# A minibinder against a Parcubacteria 8-oxo-dGTP diphosphatase

The binder covered a patch of strands, loops and short helices on 8-oxo-dGTP diphosphatase from the Parcubacteria group, whose modelled sequence may represent one domain. The starting minibinder, 76 residues long, met this surface mainly with its first helix and the following loop. All structures and binding outcomes described here came from prediction, not from experiment.

Target sequence: MKIIYCADIIAHWNGLPNAFVVVERLGSVKGLAFPGGKQEDGELLSATAVRELAEETGLAFAPLGVLGTYAVDGRDPRGHYISTTFIGNASGTIRNEAGKTCTVILSKDLIIARKDEFVFDHFKMFTDYLARGGFHGSHQEGPQAAGLV

Starting binder: MSKEERRAFLLANIVINIAHYYGILSGKATKEGRKEAKKLFKFVPKLTDEEVEELSKMKNLKELVERVKELYEEKQ

The predicted pose of the binder on its target:
Amino acid sequence: MKIIYCADIIAHWNGLPNAFVVVERLGSVKGLAFPGGKQEDGELLSATAVRELAEETGLAFAPLGVLGTYAVDGRDPRGHYISTTFIGNASGTIRNEAGKTCTVILSKDLIIARKDEFVFDHFKMFTDYLARGGFHGSHQEGPQAAGLV
Amino acid sequence: MSKEERRAFLLANIVINIAHYYGILSGKATKEGRKEAKKLFKFVPKLTDEEVEELSKMKNLKELVERVKELYEEKQ
């Protein structure tokens, strides 16, 4: 089975603490998701996050932390996708990727209320983000933060 | 973002890219790759602020990992 590496993004829209960038997926695997997509050859995973947010939403991403890696079998019905999820700020004017996604800005409570609309393991990503204290708790131990050392 | 918080993010970013390079994120890493990555993980916190900033400006995964390996060897 071919492994596909991707980056996903939990971003606050324009620095607002209760505004999150979410996309409505209109093509394959329809539902709500955090923006993201596949790594291109040779690029850093943070560069994947910046590029994919811009492509899907038109927004500029300033990554400020790494939430973790999501690699559970079956998390993506399309194949074996391994995501590295970044957290940070998104800024600028929304310009959707035609025919594929529609960007929505949701509060924390709306994300929780709409949890069953989220595809992949993206609601788990969000609850992990909240459990770490969001930005306030996410910057603790550098190399040891995700259990990689 | 404090100077300490920025450093912590930059180190985490370096570590996750090293893990990716060696196949650790997928579970496909070879025994030799895991050994090499583990040495680098222990080394990364010892990077100077200047080295961390240099690495933060790099754009290519292979070049990033090779530069970390060079710095590791220089400090043995």

The target's strands presented Y5, P63 to V66, T69 and T84, with Q39 and G42 to L45 adjoining them and H139 to L148 forming another flank. In each round, a script edited the best design so far, called the parent. Edited positions always belong to the binder.

## Helix 1 and the adjoining loop

Round 1 changed A to H at position 8, a helix 1 site with no steady target contact. The variant ranked worse, and its placement on the target was uncertain. The contacts offered no explanation.

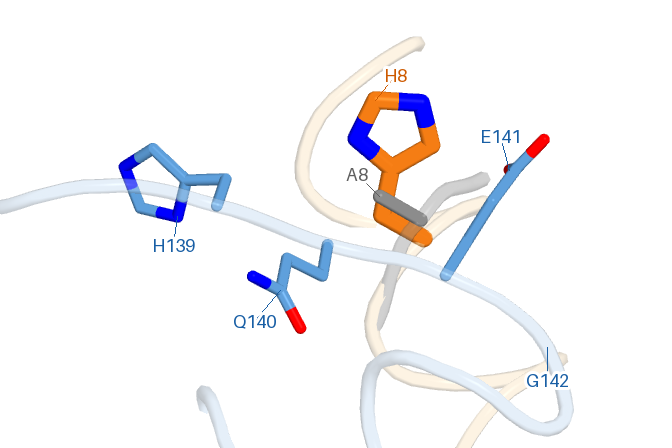
A to H at position 8 near target H139 to G142, with the old side chain gray, the new one orange and target residues blue. These views use one predicted model apiece and draw its polar contacts as dashes; the discussion ignores those that don't recur across predictions.

Round 2 combined A to Y at position 12 with S to T at position 26. A12 had grazed target V66 and G142 from helix 1, while S26, in the loop, had hydrogen-bonded to and packed against target Y5. The pair ranked worse, with no reliable binding arrangement. Tyrosine may have been too bulky, but the edits could not be separated.

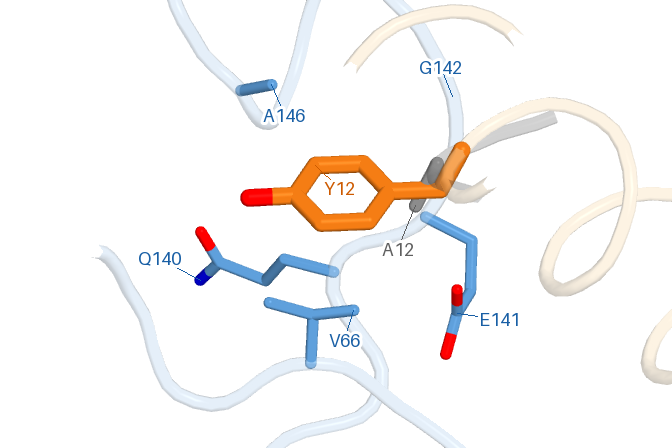
A to Y at position 12, with target V66, Q140, E141, G142 and A146.

Round 3 changed I to V at position 16, where the helix 1 isoleucine only brushed target T69, T84 and L148. This design was predicted to bind far more tightly and became the parent. V16 packed against target T84, and binder F9 gained contact with target V66. Removing one carbon probably let the helix settle more snugly while keeping a branched hydrophobic side chain there.

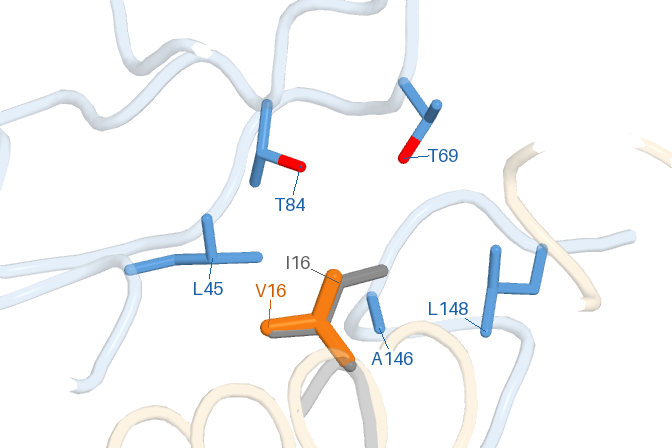
I to V at position 16, with target L45, T69, T84, A146 and L148.

Round 4 paired F to Y at position 9 with K to R at position 59. F9 had lain across target P63 to V66 and F86, whereas the loop residue K59 only skimmed target G42 to L44. The variant ranked worse. R59 remained marginal, and Y9 kept the other contacts but lost V66. A hydroxyl may have suited this largely nonpolar patch poorly, although it was not tested alone.

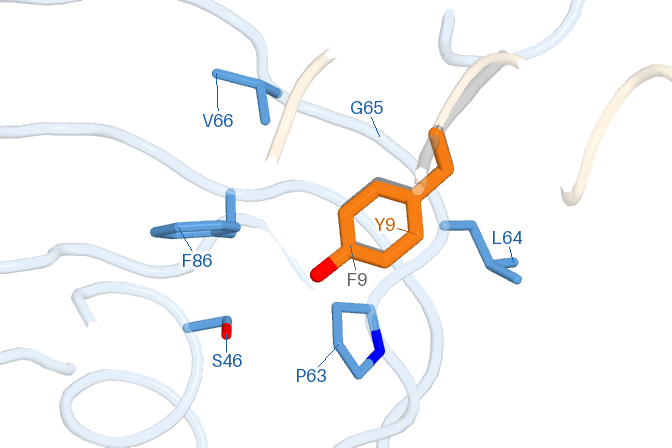
F to Y at position 9, with target S46, P63 to V66 and F86.

Round 5 changed G to R at position 23, a loop site without lasting target contact. Predicted binding was far weaker, and the complex could not be modelled with confidence. Glycine tolerates backbone angles that other residues resist, so the turn out of helix 1 may have depended on it.

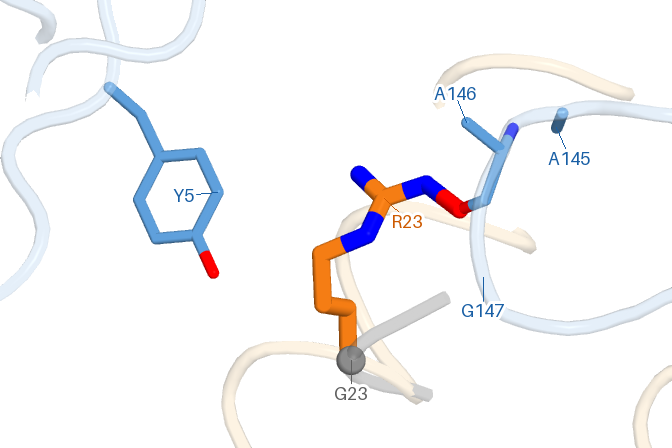
G to R at position 23, with target Y5 and A145 to G147.

Round 6 introduced L to G at position 25 and L to I at position 61. L25 had rested on target T69. L61, in helix 4, had packed against target L44 and formed a backbone hydrogen bond with target G42. The design ranked far worse and lacked a dependable pose. Either deleting the loop side chain or adding a branch near the helix 4 backbone could have been responsible.

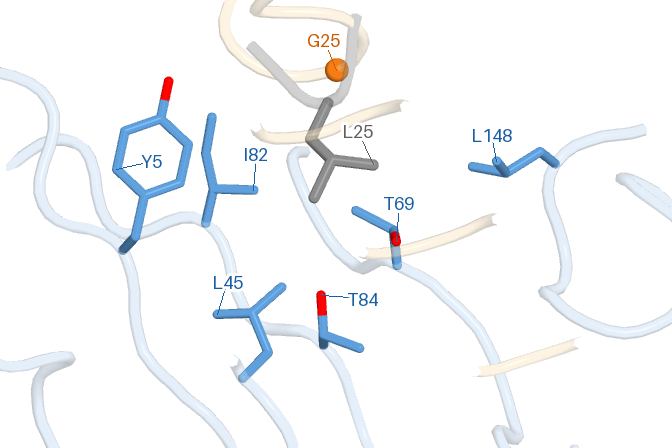
L to G at position 25, overlaid on the parent's pose, with target Y5, L45, T69, I82, T84 and L148.

## The edge and center of helix 1

Round 7 changed L to E at position 11, which had no consistent contact with the target. The ranking stayed about the same, and the parent was retained. E11 lay near the like-charged target E141, while binder E5 gained a hydrogen bond to target H136. These effects may have offset each other, or both may have mattered little.

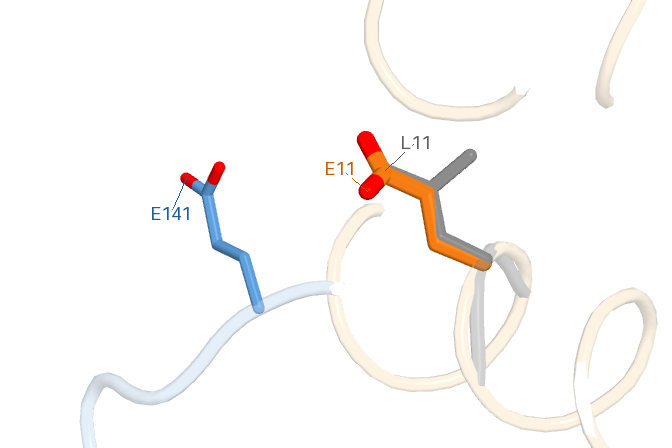
L to E at position 11, with target E141.

Round 8 combined V to G at position 16 with H to Y at position 20. V16 had packed against target T84. H20 had touched target Y5, Q39 and L45, hydrogen-bonding to Q39. Binding was predicted to be far weaker, with no well-defined docking. Glycine removes packing and destabilizes helices, while tyrosine could not easily reproduce histidine's hydrogen-bond geometry, so both were plausible causes.

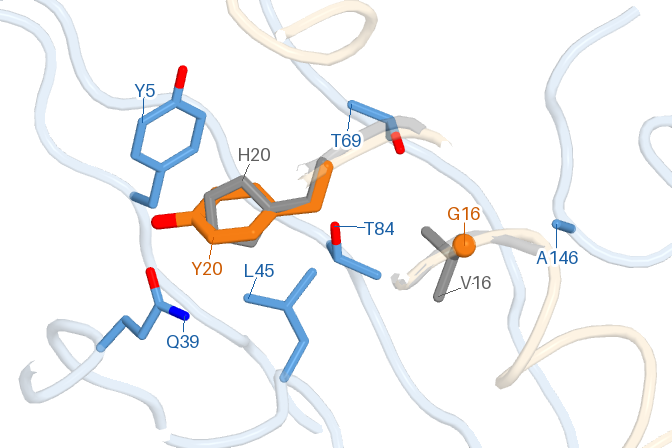
V to G at position 16 and H to Y at position 20, overlaid on the parent's pose, with target Y5, Q39, L45, T69, T84 and A146.

Round 9 made a single edit at the same T84 contact, V to A at position 16. It ranked far worse, and the binder's position was unresolved. Because alanine favors helices, lost packing was the likelier cause. The site appeared selective for size, with isoleucine too large and alanine too small.

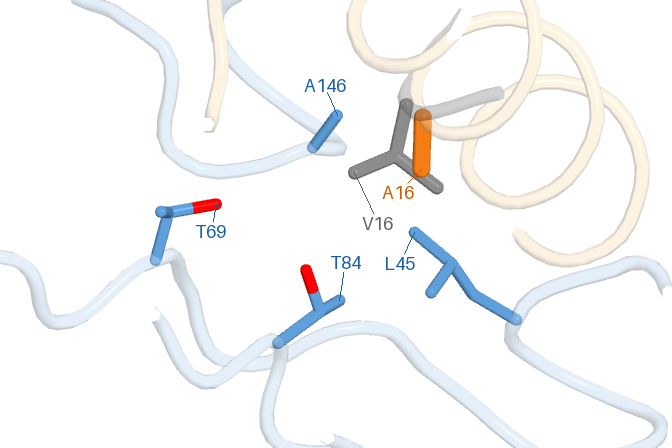
V to A at position 16, overlaid on the parent's pose, with target L45, T69, T84 and A146.

Round 10 joined N to Q at position 17 with S to G at position 26. N17 had packed against target L44 and hydrogen-bonded to the backbone of target L45. S26 had contacted target I3 and Y5, with a hydrogen bond to the latter. The variant ranked better, and both edits were carried forward. Q17 preserved both asparagine interactions, G26 only grazed target I3, Y5 and I82, and V16 lost its packing on T84. The contacts thus did not explain the gain. Glutamine's greater helix preference or glycine's backbone freedom may have helped, but neither was isolated.

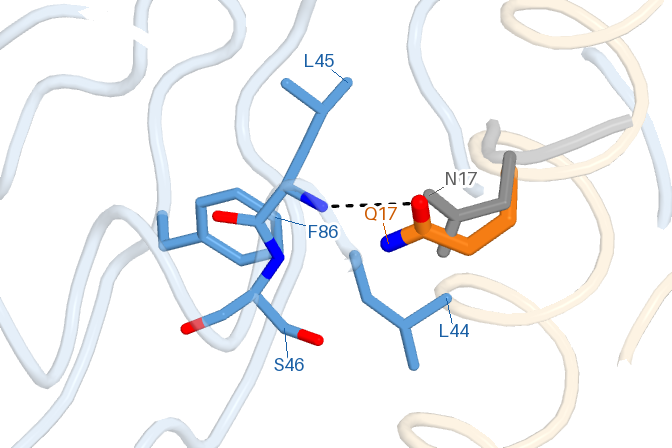
N to Q at position 17, with target L44, L45, S46 and F86.

## The loop and the outer contacts

Round 11 applied G to R at position 23 to the new parent, again replacing a glycine with no steady target contact. The result ranked far worse. No trustworthy pose emerged, consistent with the proposed need for glycine in the turn.

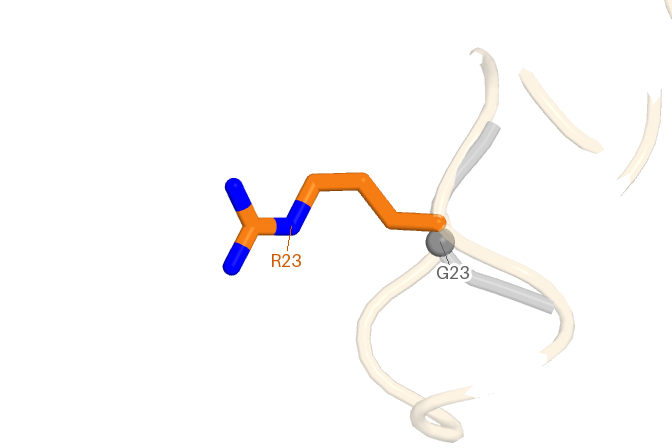
G to R at position 23, with no target residue close enough to be drawn.

Round 12 changed L to I at position 25, the loop residue resting on target T69. The design was predicted to bind far more weakly, and its docking was uncertain. The two side chains are isomers, so shape, particularly isoleucine's branch beside the backbone, probably mattered more than hydrophobicity.

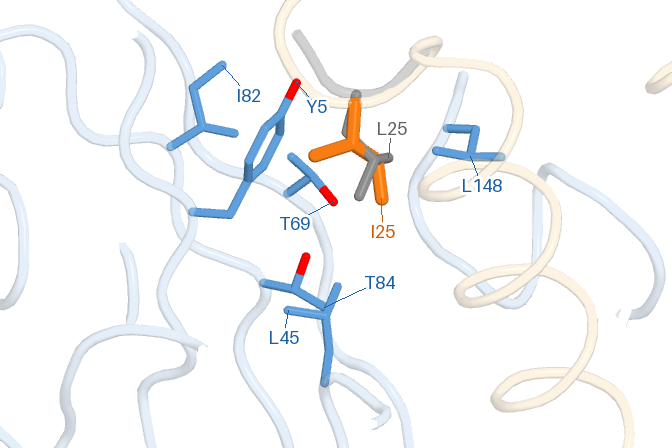
L to I at position 25, overlaid on the parent's pose, with target Y5, L45, T69, I82, T84 and L148.

Round 13 changed I to V at position 24, a loop residue that made no regular target contact. The variant ranked worse. V24 brushed target L148, but binder A12 and V15 lost their packing on target A145 and A146, respectively. I24 may have helped indirectly to hold helix 1 against that flank.

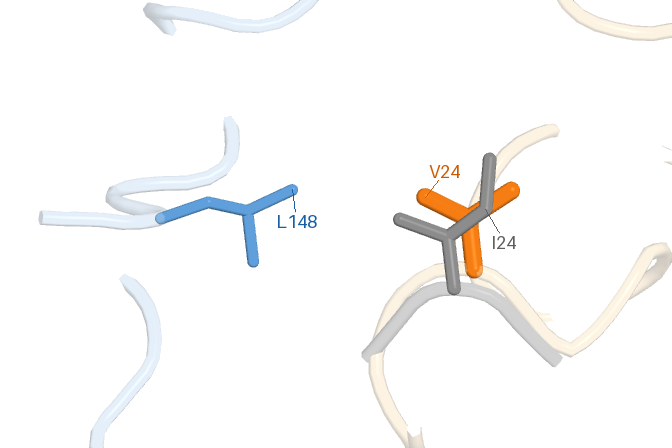
I to V at position 24, with target L148.

Round 14 changed L to Y at position 25, over target T69. Predicted binding weakened greatly. Y25 still packed against T69, and V16 regained T84, but binder A12 lost target V66 and A145, and binder A19 lost target L148. The larger ring probably shifted helix 1, again suggesting a site fitted to leucine's shape.

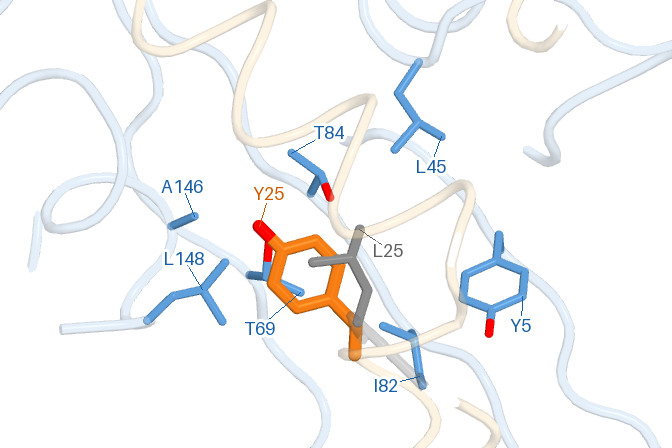
L to Y at position 25, with target Y5, L45, T69, I82, T84, A146 and L148.

Round 15 combined H to N at position 20 with G to R at position 23. H20 had bonded to target Q39 and packed there and on Y5 and L45, while G23 had no stable contact. The pair ranked far worse and could not be placed confidently. Since R23 alone had done the same, the round said little about asparagine.

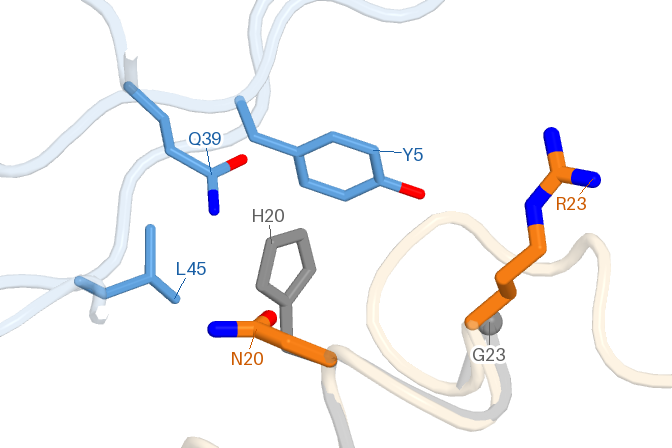
H to N at position 20 and G to R at position 23, overlaid on the parent's pose, with target Y5, Q39 and L45.

Round 16 tested K to R at position 59 alone, at the fringe of target G42 to L44. The ranking was essentially unchanged, and the parent stayed. R59 kept the positive charge and the same glancing contacts. This pointed to Y9 as the likelier cause in round 4, although the parents differed.

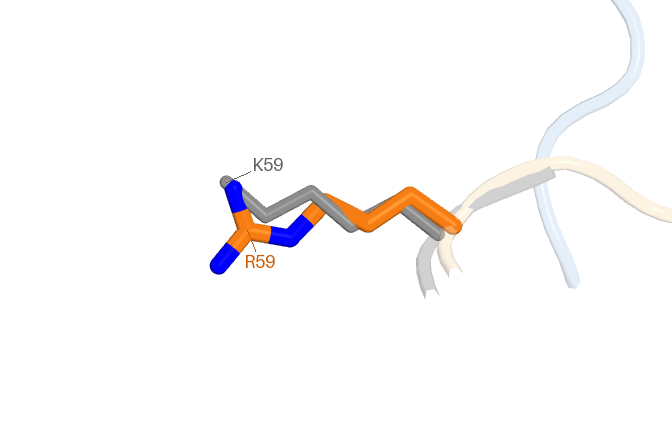
K to R at position 59, with no target residue close enough to be drawn.

Round 17 paired G to R at position 23, still free of steady contacts, with F to I at position 41, where helix 2 packed against target P143. The design ranked far worse. I41 retained P143, R23 found no steady partner, and binder A12 lost target A145. The earlier R23 results could account for this, leaving the effect of I41 unknown.

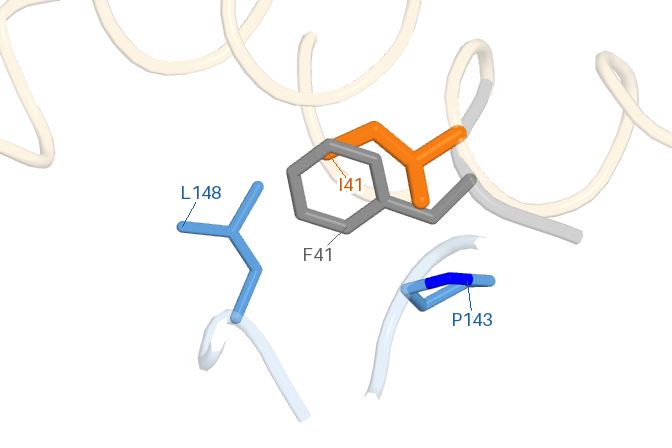
F to I at position 41, with target P143 and L148.

## The whole interface

The best design came from round 10 and carried V16, Q17 and G26. It ranked far better than the start, and its interface was predicted with confidence.

Final binder: MSKEERRAFLLANIVVQIAHYYGILGGKATKEGRKEAKKLFKFVPKLTDEEVEELSKMKNLKELVERVKELYEEKQ

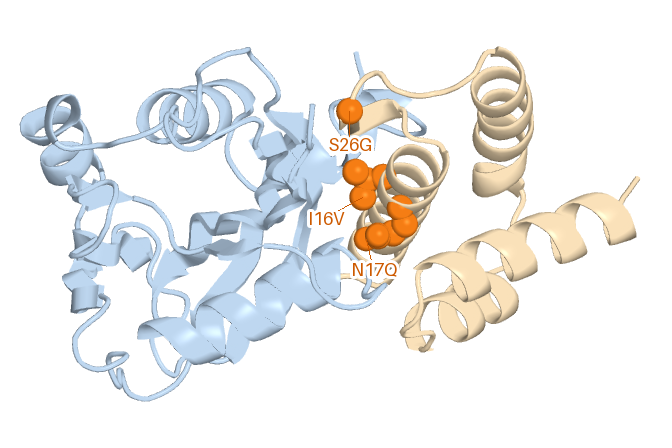
The final complex, with the target pale blue, the binder pale orange and side chains differing from the start as orange spheres.

The predictions favored a closely fitted, largely nonpolar face on helix 1. Binder F9 covered target P63 to V66, the small A12 met V66 and A145, and V15 and A19 lay against the G142 to L148 flank. Position 16, finally packed on target V66 and A146, preferred valine to both isoleucine and alanine.

Polar side chains complemented this face, with binder N13 hydrogen-bonded to target S46, Q17 to the L45 backbone and H20 to Q39. Binder F41 covered target P143, and binder L61 and L64 packed on target L44. None of these was tested by a single edit.

In the loop, the predictions favored glycine at 23, isoleucine at 24 and leucine at 25 over target T69, and accepted glycine at 26 alongside Q17. Positions 11 and 59 tolerated the edits tried. The clearest changes to avoid were arginine at 23, shrinking V16 and reshaping L25, even with a residue as similar as isoleucine.